The site on this bacterial dehydratase posed a problem of mixed chemistry. Its strands and adjoining loops presented acidic and basic side chains interspersed with hydrophobic ones, along with exposed backbone groups. A binder had to cover the nonpolar patches while finding partners for the charges and hydrogen-bonding groups between them. All structures and binding outcomes described here came from computation, and none was measured.

Target sequence: MFFDDLELGREWESLGRTITQSDIVNFAGVSGDFNPIHMDHEFAATTPFRQPIAHGLLVLSISSGLGLFAPPVRTIAFIQFKEWFFKEPVNIGDTIKVRCKILEIESNSRGRRGTVTWHRQVINQHGKVVQEGVTVTLVEGRGAKK

Starting design, an 88-residue minibinder: GRELRAYAREKITFQGEPATLLAYARIDENGDIDPDALSVSVISESALSFSDDDITAYVEDGKVVVTIKYDGETLTVPMTLEAVKKRQ

A model of the two together, with the target as the first chain:
Amino acid sequence: MFFDDLELGREWESLGRTITQSDIVNFAGVSGDFNPIHMDHEFAATTPFRQPIAHGLLVLSISSGLGLFAPPVRTIAFIQFKEWFFKEPVNIGDTIKVRCKILEIESNSRGRRGTVTWHRQVINQHGKVVQEGVTVTLVEGRGAKK
Amino acid sequence: GRELRAYAREKITFQGEPATLLAYARIDENGDIDPDALSVSVISESALSFSDDDITAYVEDGKVVVTIKYDGETLTVPMTLEAVKKRQ
Repeated sequence: MFFDDLELGREWESLGRTITQSDIVNFAGVSGDFNPIHMDHEFAATTPFRQPIAHGLLVLSISSGLGLFAPPVRTIAFIQFKEWFFKEPVNIGDTIKVRCKILEIESNSRGRRGTVTWHRQVINQHGKVVQEGVTVTLVEGRGAKK
Repeated sequence: GRELRAYAREKITFQGEPATLLAYARIDENGDIDPDALSVSVISESALSFSDDDITAYVEDGKVVVTIKYDGETLTVPMTLEAVKKRQ
């Protein structure tokens, strides 16, 4: 979809994705965040979480990928995150999906590109919102062809 | 252009928890809100969460009237939207 195909107030939900220990280990390797709360099952068992939790930024990163298909828009770049809240932990074995709602569309460059403002909610298998906030993306328009 | 934008952001309290109410709309040259080009969201800072099924919005007397129905409670907020200056 191009930004021209989008309408204010439209909402989509992504497919689900189960968070695995491999996801956490891989993200620790990429990010350098080896905090024992993510990596050490014995340490995590002593915390209120009782088990390792996913990195907040891992969950955010996965949700951005899930959002590419809800809806499948021609995203050029992420511009901004606003008022993003990390509300609940995500455990190994949890399944998440993302709900995306259009708040605003602003055309740039005579219809070649536009910015889209989204309300995004990351939702677990129990219907609980674990993260949410506002994102701004740059999206290709139909007039982008040269 | 001829299609102008309007926006409002309001902090609310629902069931003792803080949340932010966002409203975006298109307006005409007279400042009248287009009821077919309206988007409203509620973002909770707490464990509460809202979906479109919990929220209704309509235009009345030049305002966007937002109603939240959640867990057997109802809150209605009339919002005055302000025209958005050209993005800088």

In the starting model, binder strands 1 and 2 supplied R5, R9 and R26, which formed salt bridges with target E83, E104 and E106. Strand 3 ran from S39, beside target L8 and L103, to I43, beside target F85 and H119. The following loop made backbone hydrogen bonds to target K87, E132 and Q121. Each step mutated the binder and was compared with the current lead, initially the starting design.

## Step 1: position 49

S49->L gave a much poorer predicted binder. The serine, in the loop after strand 3, had packed against target V129, whereas the leucine variant could not be placed on the target with confidence. The larger side chain may have crowded the loop, although no reliable model showed this.

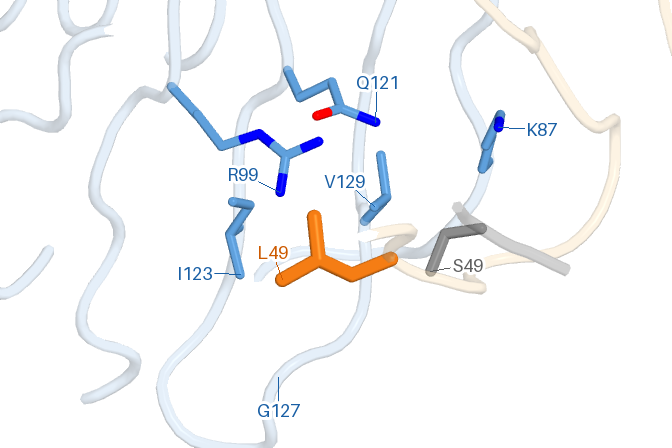
S49->L near target K87, Q121 and V129, with the old side chain in gray, the new one in orange and target residues in blue. In every panel, a dashed line is a polar contact in that particular model; a bond that most other predictions lack is treated as absent in the text.

## Step 2: positions 26, 44 and 46

With R26->Y + S44->Y + S46->F, computed binding went down sharply and no dependable complex emerged. R26 had paired with target E104 and hydrogen-bonded to the I105 backbone. Both loop serines had bonded through their backbones to target K87, and S44 also to E132. Lost charge and added aromatic bulk were both plausible causes.

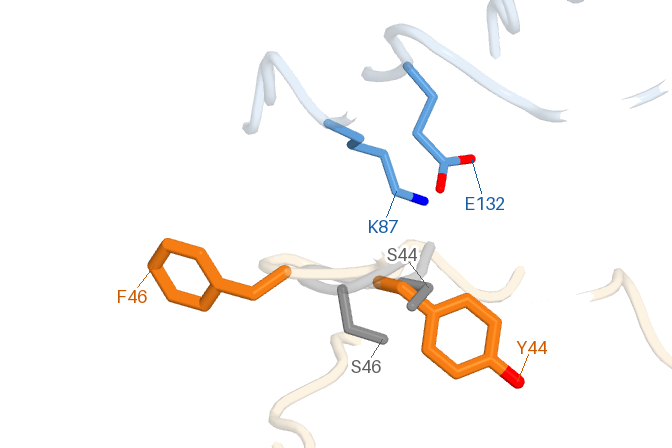
S44->Y and S46->F with target K87 and E132.

## Step 3: position 49

Predicted binding was weaker with S49->A. Alanine packed against target V129 just as serine had, so the contacts did not explain the decline. Together with the leucine result, it suggested that this loop position suited a side chain that was both small and polar.

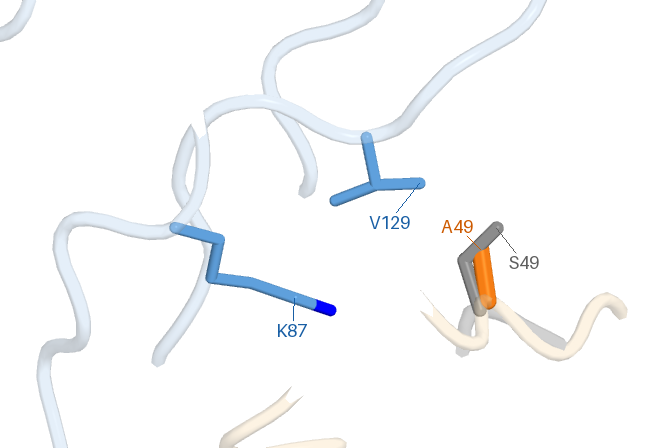
S49->A with target K87 and V129.

## Step 4: position 38

L38->Q produced a far better predicted binder, which became the current lead. This strand 3 residue only grazed target L8 and G9, before and after. Further along the chain, however, S49 gained a hydrogen bond to the backbone of target V129. The benefit may have been indirect, since local contacts did not account for it.

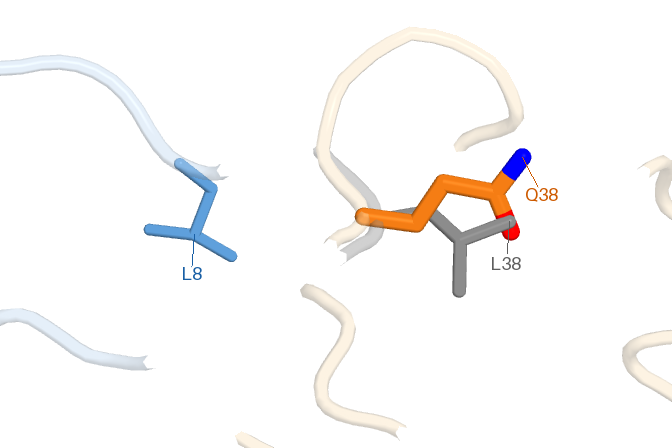
L38->Q beside target L8.

## Step 5: position 37

A37->V was computed to be strongly unfavorable. The loop alanine had scarcely reached target L8, and valine packed against it. Added hydrophobic contact was therefore no guarantee of improvement. The branched side chain may have strained the entry into strand 3, but the contacts revealed no defect.

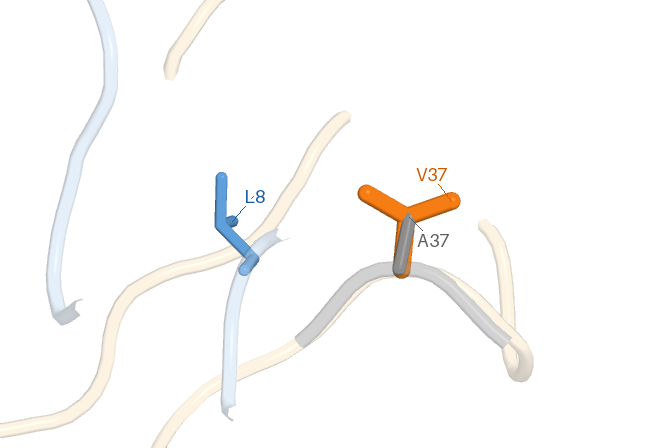
A37->V beside target L8.

## Step 6: position 5

R5->Y was predicted to be highly damaging. On strand 1, arginine had bridged target E104 and E106. Tyrosine instead packed on target L8, E104 and I105 and hydrogen-bonded to the I105 backbone, while binder R26 lost its contacts with those same residues. The ring apparently displaced R26, leaving the acidic patch without either arginine. A new hydrogen bond from S41 to target K101 did not compensate.

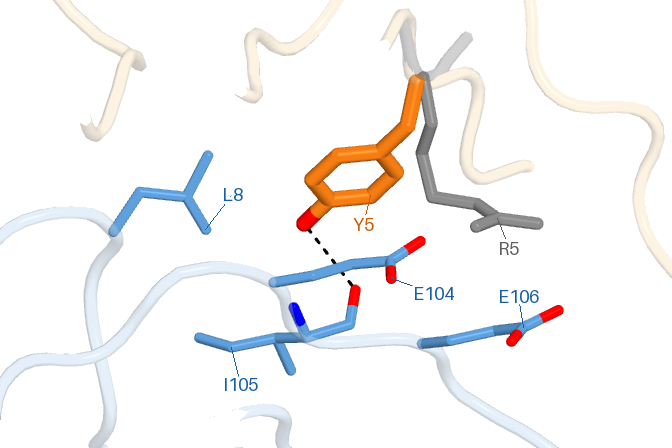
R5->Y with target L8, E104, I105 and E106.

## Step 7: positions 5, 9 and 26

Computed binding fell steeply for R5->S + R9->N + R26->I, whose placement on the target was uncertain. These mutations removed the arginines that had paired with target E83, E104 and E106. Neutral replacements could not form salt bridges, which probably explained the decline, although the share of each arginine was unresolved.

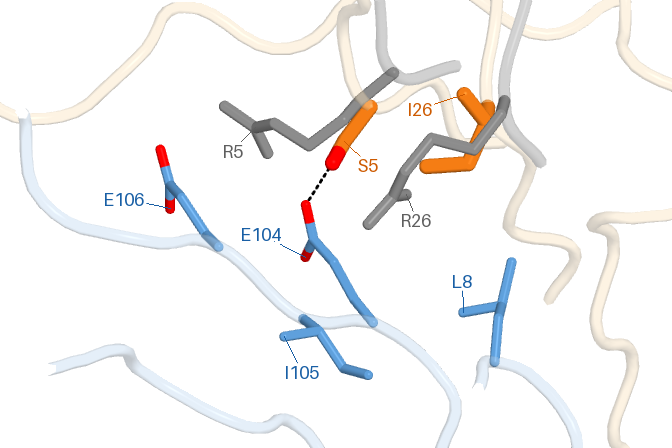
R5->S and R26->I with target L8, E104, I105 and E106.

## Step 8: position 52

Predicted binding was stronger with D52->S, which joined L38->Q in the current lead. The loop aspartate had packed on target K101 and formed a salt bridge with it, but also lay close to the negative charge of target E11. Serine gave up that bridge and hydrogen-bonded to E11. Relieving the repulsion apparently outweighed losing the ion pair.

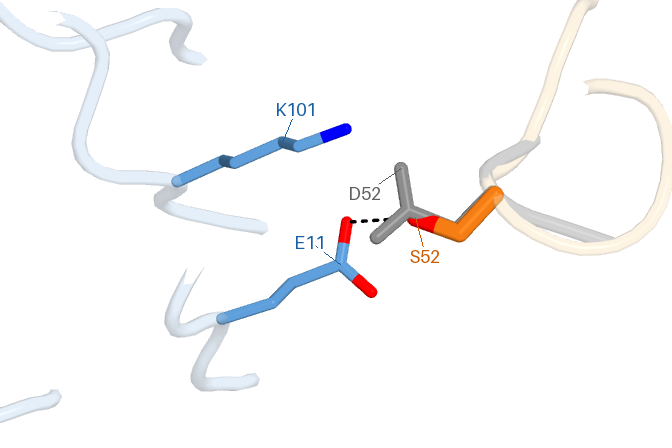
D52->S with target E11 and K101.

## Step 9: positions 25, 26 and 50

The combination A25->Q + R26->L + F50->Y was a far poorer predicted binder and yielded no reliable arrangement. A25, on strand 2, had been marginal to target L8, and F50 had bonded to target Q121 through its backbone. Leucine could not reproduce the polar contacts of R26 with target E104 and I105, making it a likely but unproven contributor.

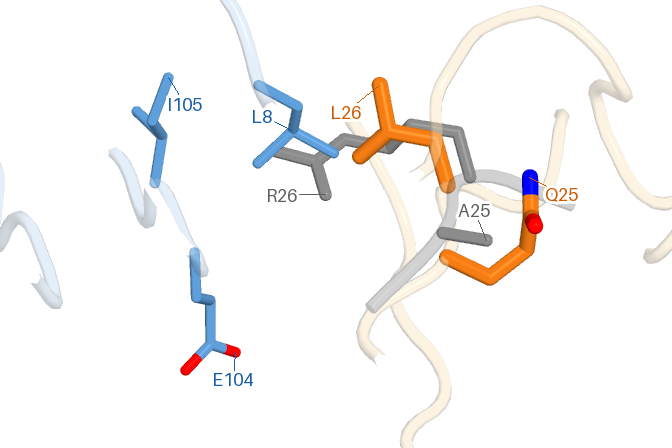
R26->L and A25->Q with target L8, E104 and I105.

## Step 10: positions 5, 41 and 49

R5->L + S41->T + S49->T sent computed binding down substantially. Leucine still packed on target E104 and E106 but formed no salt bridges, and R26 also lost its pairing with E104. T41 kept the hydrogen bond to target H119 and added packing on L103. T49 stayed against target V129 but lost the bond to its backbone and the contact with K128. Preserved packing seemed unable to offset the polar losses.

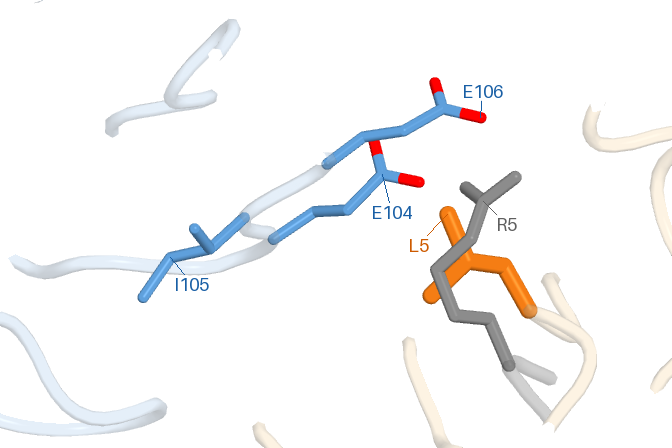
R5->L with target E104, I105 and E106.

## Step 11: position 39

Predicted binding was much weaker after S39->A. This strand 3 serine had packed on target L8 and L103 and hydrogen-bonded to the backbone of G9 and I102. Alanine made only glancing contact with the area. The hydroxyl probably anchored the strand to the target backbone, a role that a methyl group could not fill.

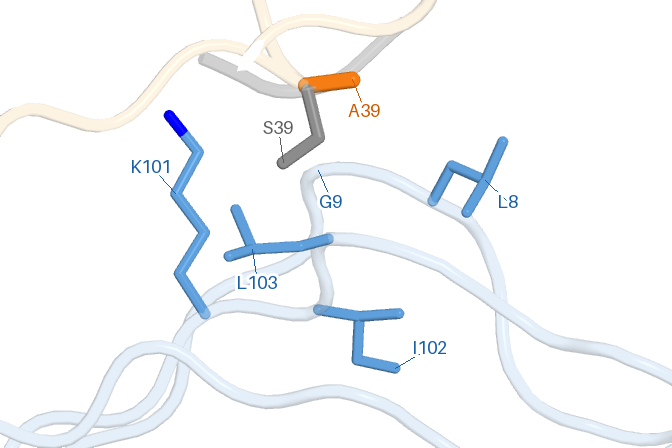
S39->A with target L8, G9, K101, I102 and L103.

## Step 12: position 87

R87->M was predicted to be tolerated, without gain, and was not retained. Although this loop arginine had paired with target E106 in the starting design, it hardly reached E106 in the current lead. Methionine made no persistent contact, so little appeared to have been lost.

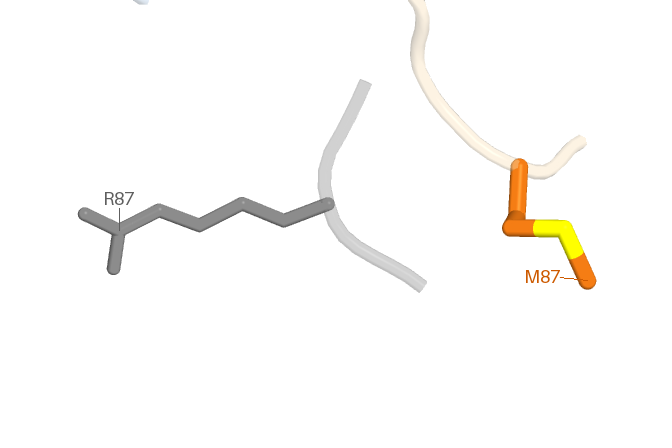
R87->M, with the old binder overlaid on the new pose and no target residue near enough to draw.

## Step 13: position 2

Computed binding was essentially unchanged by R2->L, and the current lead stood. Neither side chain engaged the target consistently from this N-terminal loop. Binder I43 lost its packing on target G133, which suggested that this particular contact was dispensable.

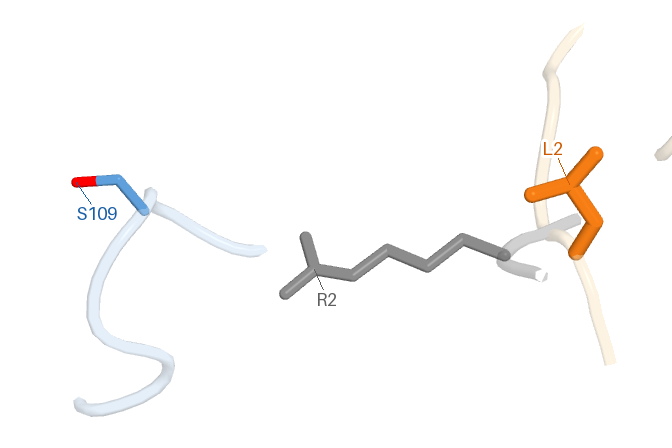
R2->L with target S109.

## Step 14: position 41

S41->D was computed to be very unfavorable and left no trustworthy model of the complex. Serine had packed on target H119 and hydrogen-bonded to it from the middle of strand 3. A carboxylate there may have been too large, or too costly to strip of water, despite the nearby target K101.

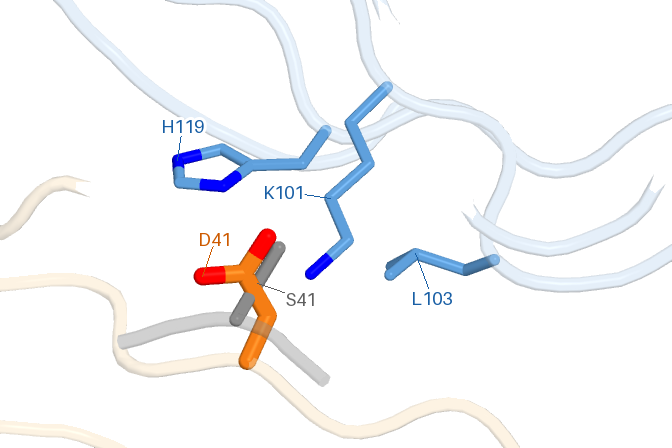
S41->D with target K101, L103 and H119.

## Step 15: position 41

S41->M made a poorer predicted binder. Methionine packed on target K101 and H119 but lost the hydrogen bond to the histidine. Further along, contacts from I43 to target G133, the S44 backbone to target E132, and S49 to target K128 disappeared. The longer side chain may have pushed this segment away from the surface.

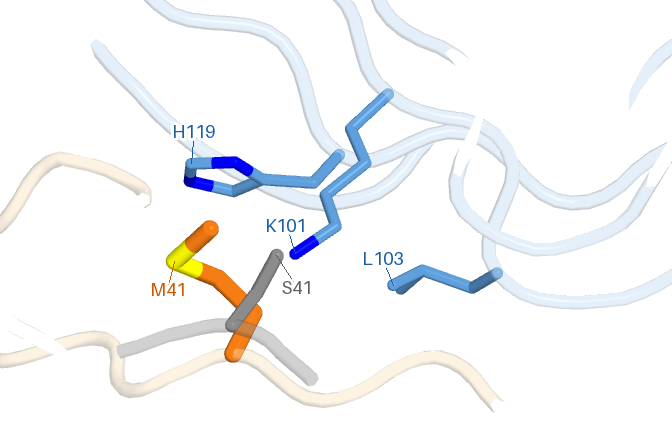
S41->M with target K101, L103 and H119.

## Step 16: position 43

Computed binding dropped heavily with I43->A, and the binder had no well-defined position on the target. The strand 3 isoleucine had nestled among target F85, H119, E132 and G133. Truncating it presumably emptied a hydrophobic contact that helped seat the strand.

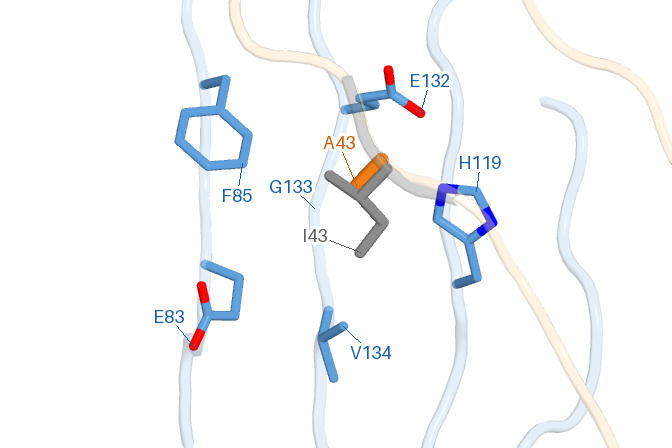
I43->A with target F85, H119, E132 and G133.

## Step 17: positions 20, 26 and 41

For T20->K + R26->Y + S41->Q, predicted binding was far weaker. On strand 2, K20 turned a marginal contact with target E83 into a salt bridge. Y26 kept packing on target L8 but lost the polar contacts with E104 and I105. Q41 preserved the hydrogen bond to target H119, yet I43, S44 and S49 lost the same contacts as with methionine. That recurrence pointed to excess length at position 41, though Y26 may also have contributed.

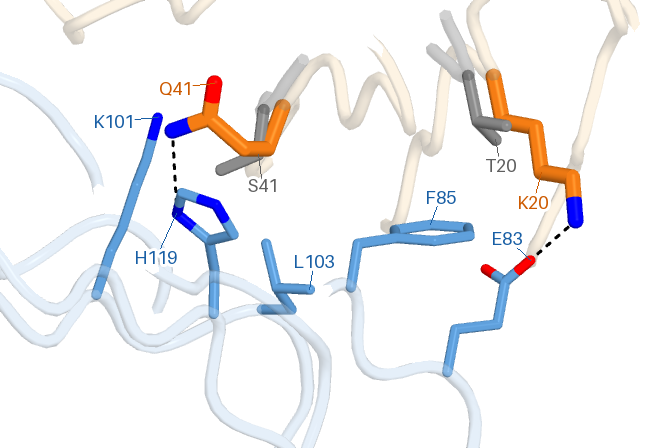
S41->Q and T20->K with target E83, K101 and H119.

## Step 18: positions 47, 50 and 51

A47->H + F50->I + S51->T was predicted to be advantageous, and all three loop mutations entered the current lead. H47 remained peripheral, like the alanine, and I50 kept the backbone bond to target Q121. T51 hydrogen-bonded to target R99, which serine had only brushed. Binder D53 also gained a salt bridge with R99 and S41 a hydrogen bond to target K101, while I43 lost contact with target G133. The new polar contacts plausibly explained the gain, but no single mutation could be credited.

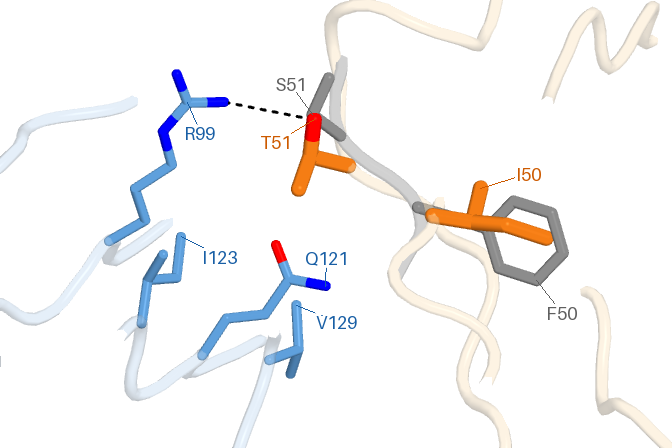
F50->I and S51->T with target R99, Q121, I123 and V129.

## Step 19: positions 42, 45 and 48

V42->T + E45->K + L48->V was predicted to be severely damaging, with no convincing bound structure. V42 had only skimmed the target, E45 had packed on target F85, and the L48 backbone had bonded to target K87. A positive charge near K87 or a branched residue in the loop might have disturbed this region, but the effects were not separated.

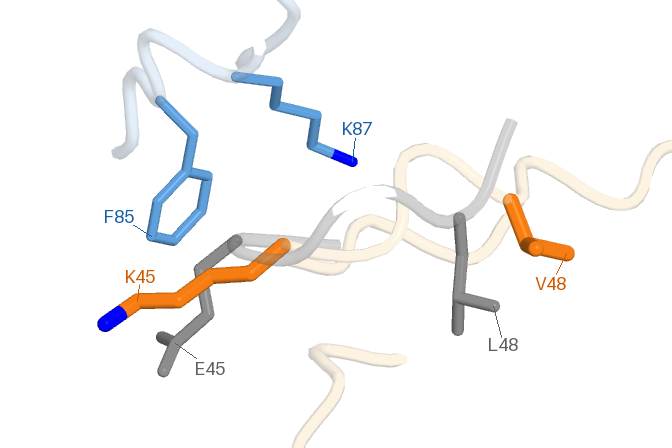
L48->V and E45->K with target F85 and K87.

## Final design and target preferences

The best design carried L38->Q + A47->H + F50->I + S51->T + D52->S. It was a far better predicted binder than the starting design, and its interface was modelled with confidence.

Final sequence: GRELRAYAREKITFQGEPATLLAYARIDENGDIDPDAQSVSVISESHLSITSDDITAYVEDGKVVVTIKYDGETLTVPMTLEAVKKRQ

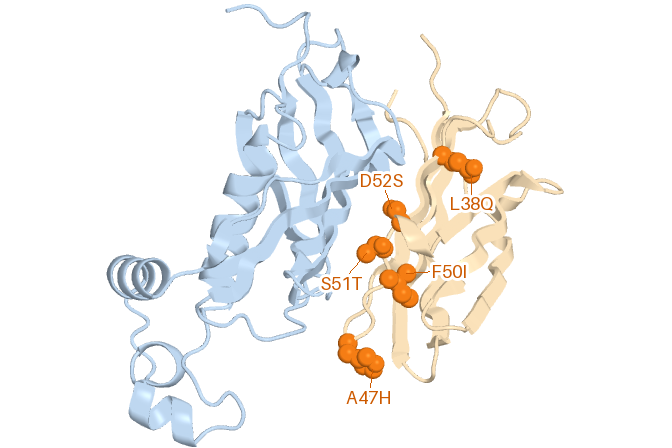
The final complex, with the target in pale blue, the binder in pale orange and side chains changed from the start as orange spheres.

The predictions favored positive charge against the target's acidic patch, with binder R5 and R26 engaging E104 and E106. Every variant that replaced either arginine fared much worse, although only R5 was mutated alone. Along strand 3, they favored serine at 39 for bonding to the target backbone, serine at 41 for target H119, and a substantial hydrophobic side chain at 43 against target F85.

In the following loop, the favored design kept its backbone bonds to target K87, E132 and Q121 and a small polar serine at 49 beside target V129. T51 and D53 met target R99, while neutral S52 hydrogen-bonded to both target E11 and K101. Glutamine was preferred to leucine at 38, for unclear reasons, and positions 2 and 87 accepted the substitutions tried.

The predictions argued against enlarging positions 37, 41 or 49, trimming 39, 43 or 49 to alanine, placing an acid beside target E11, and trading the salt bridges at the acidic patch for nonpolar packing.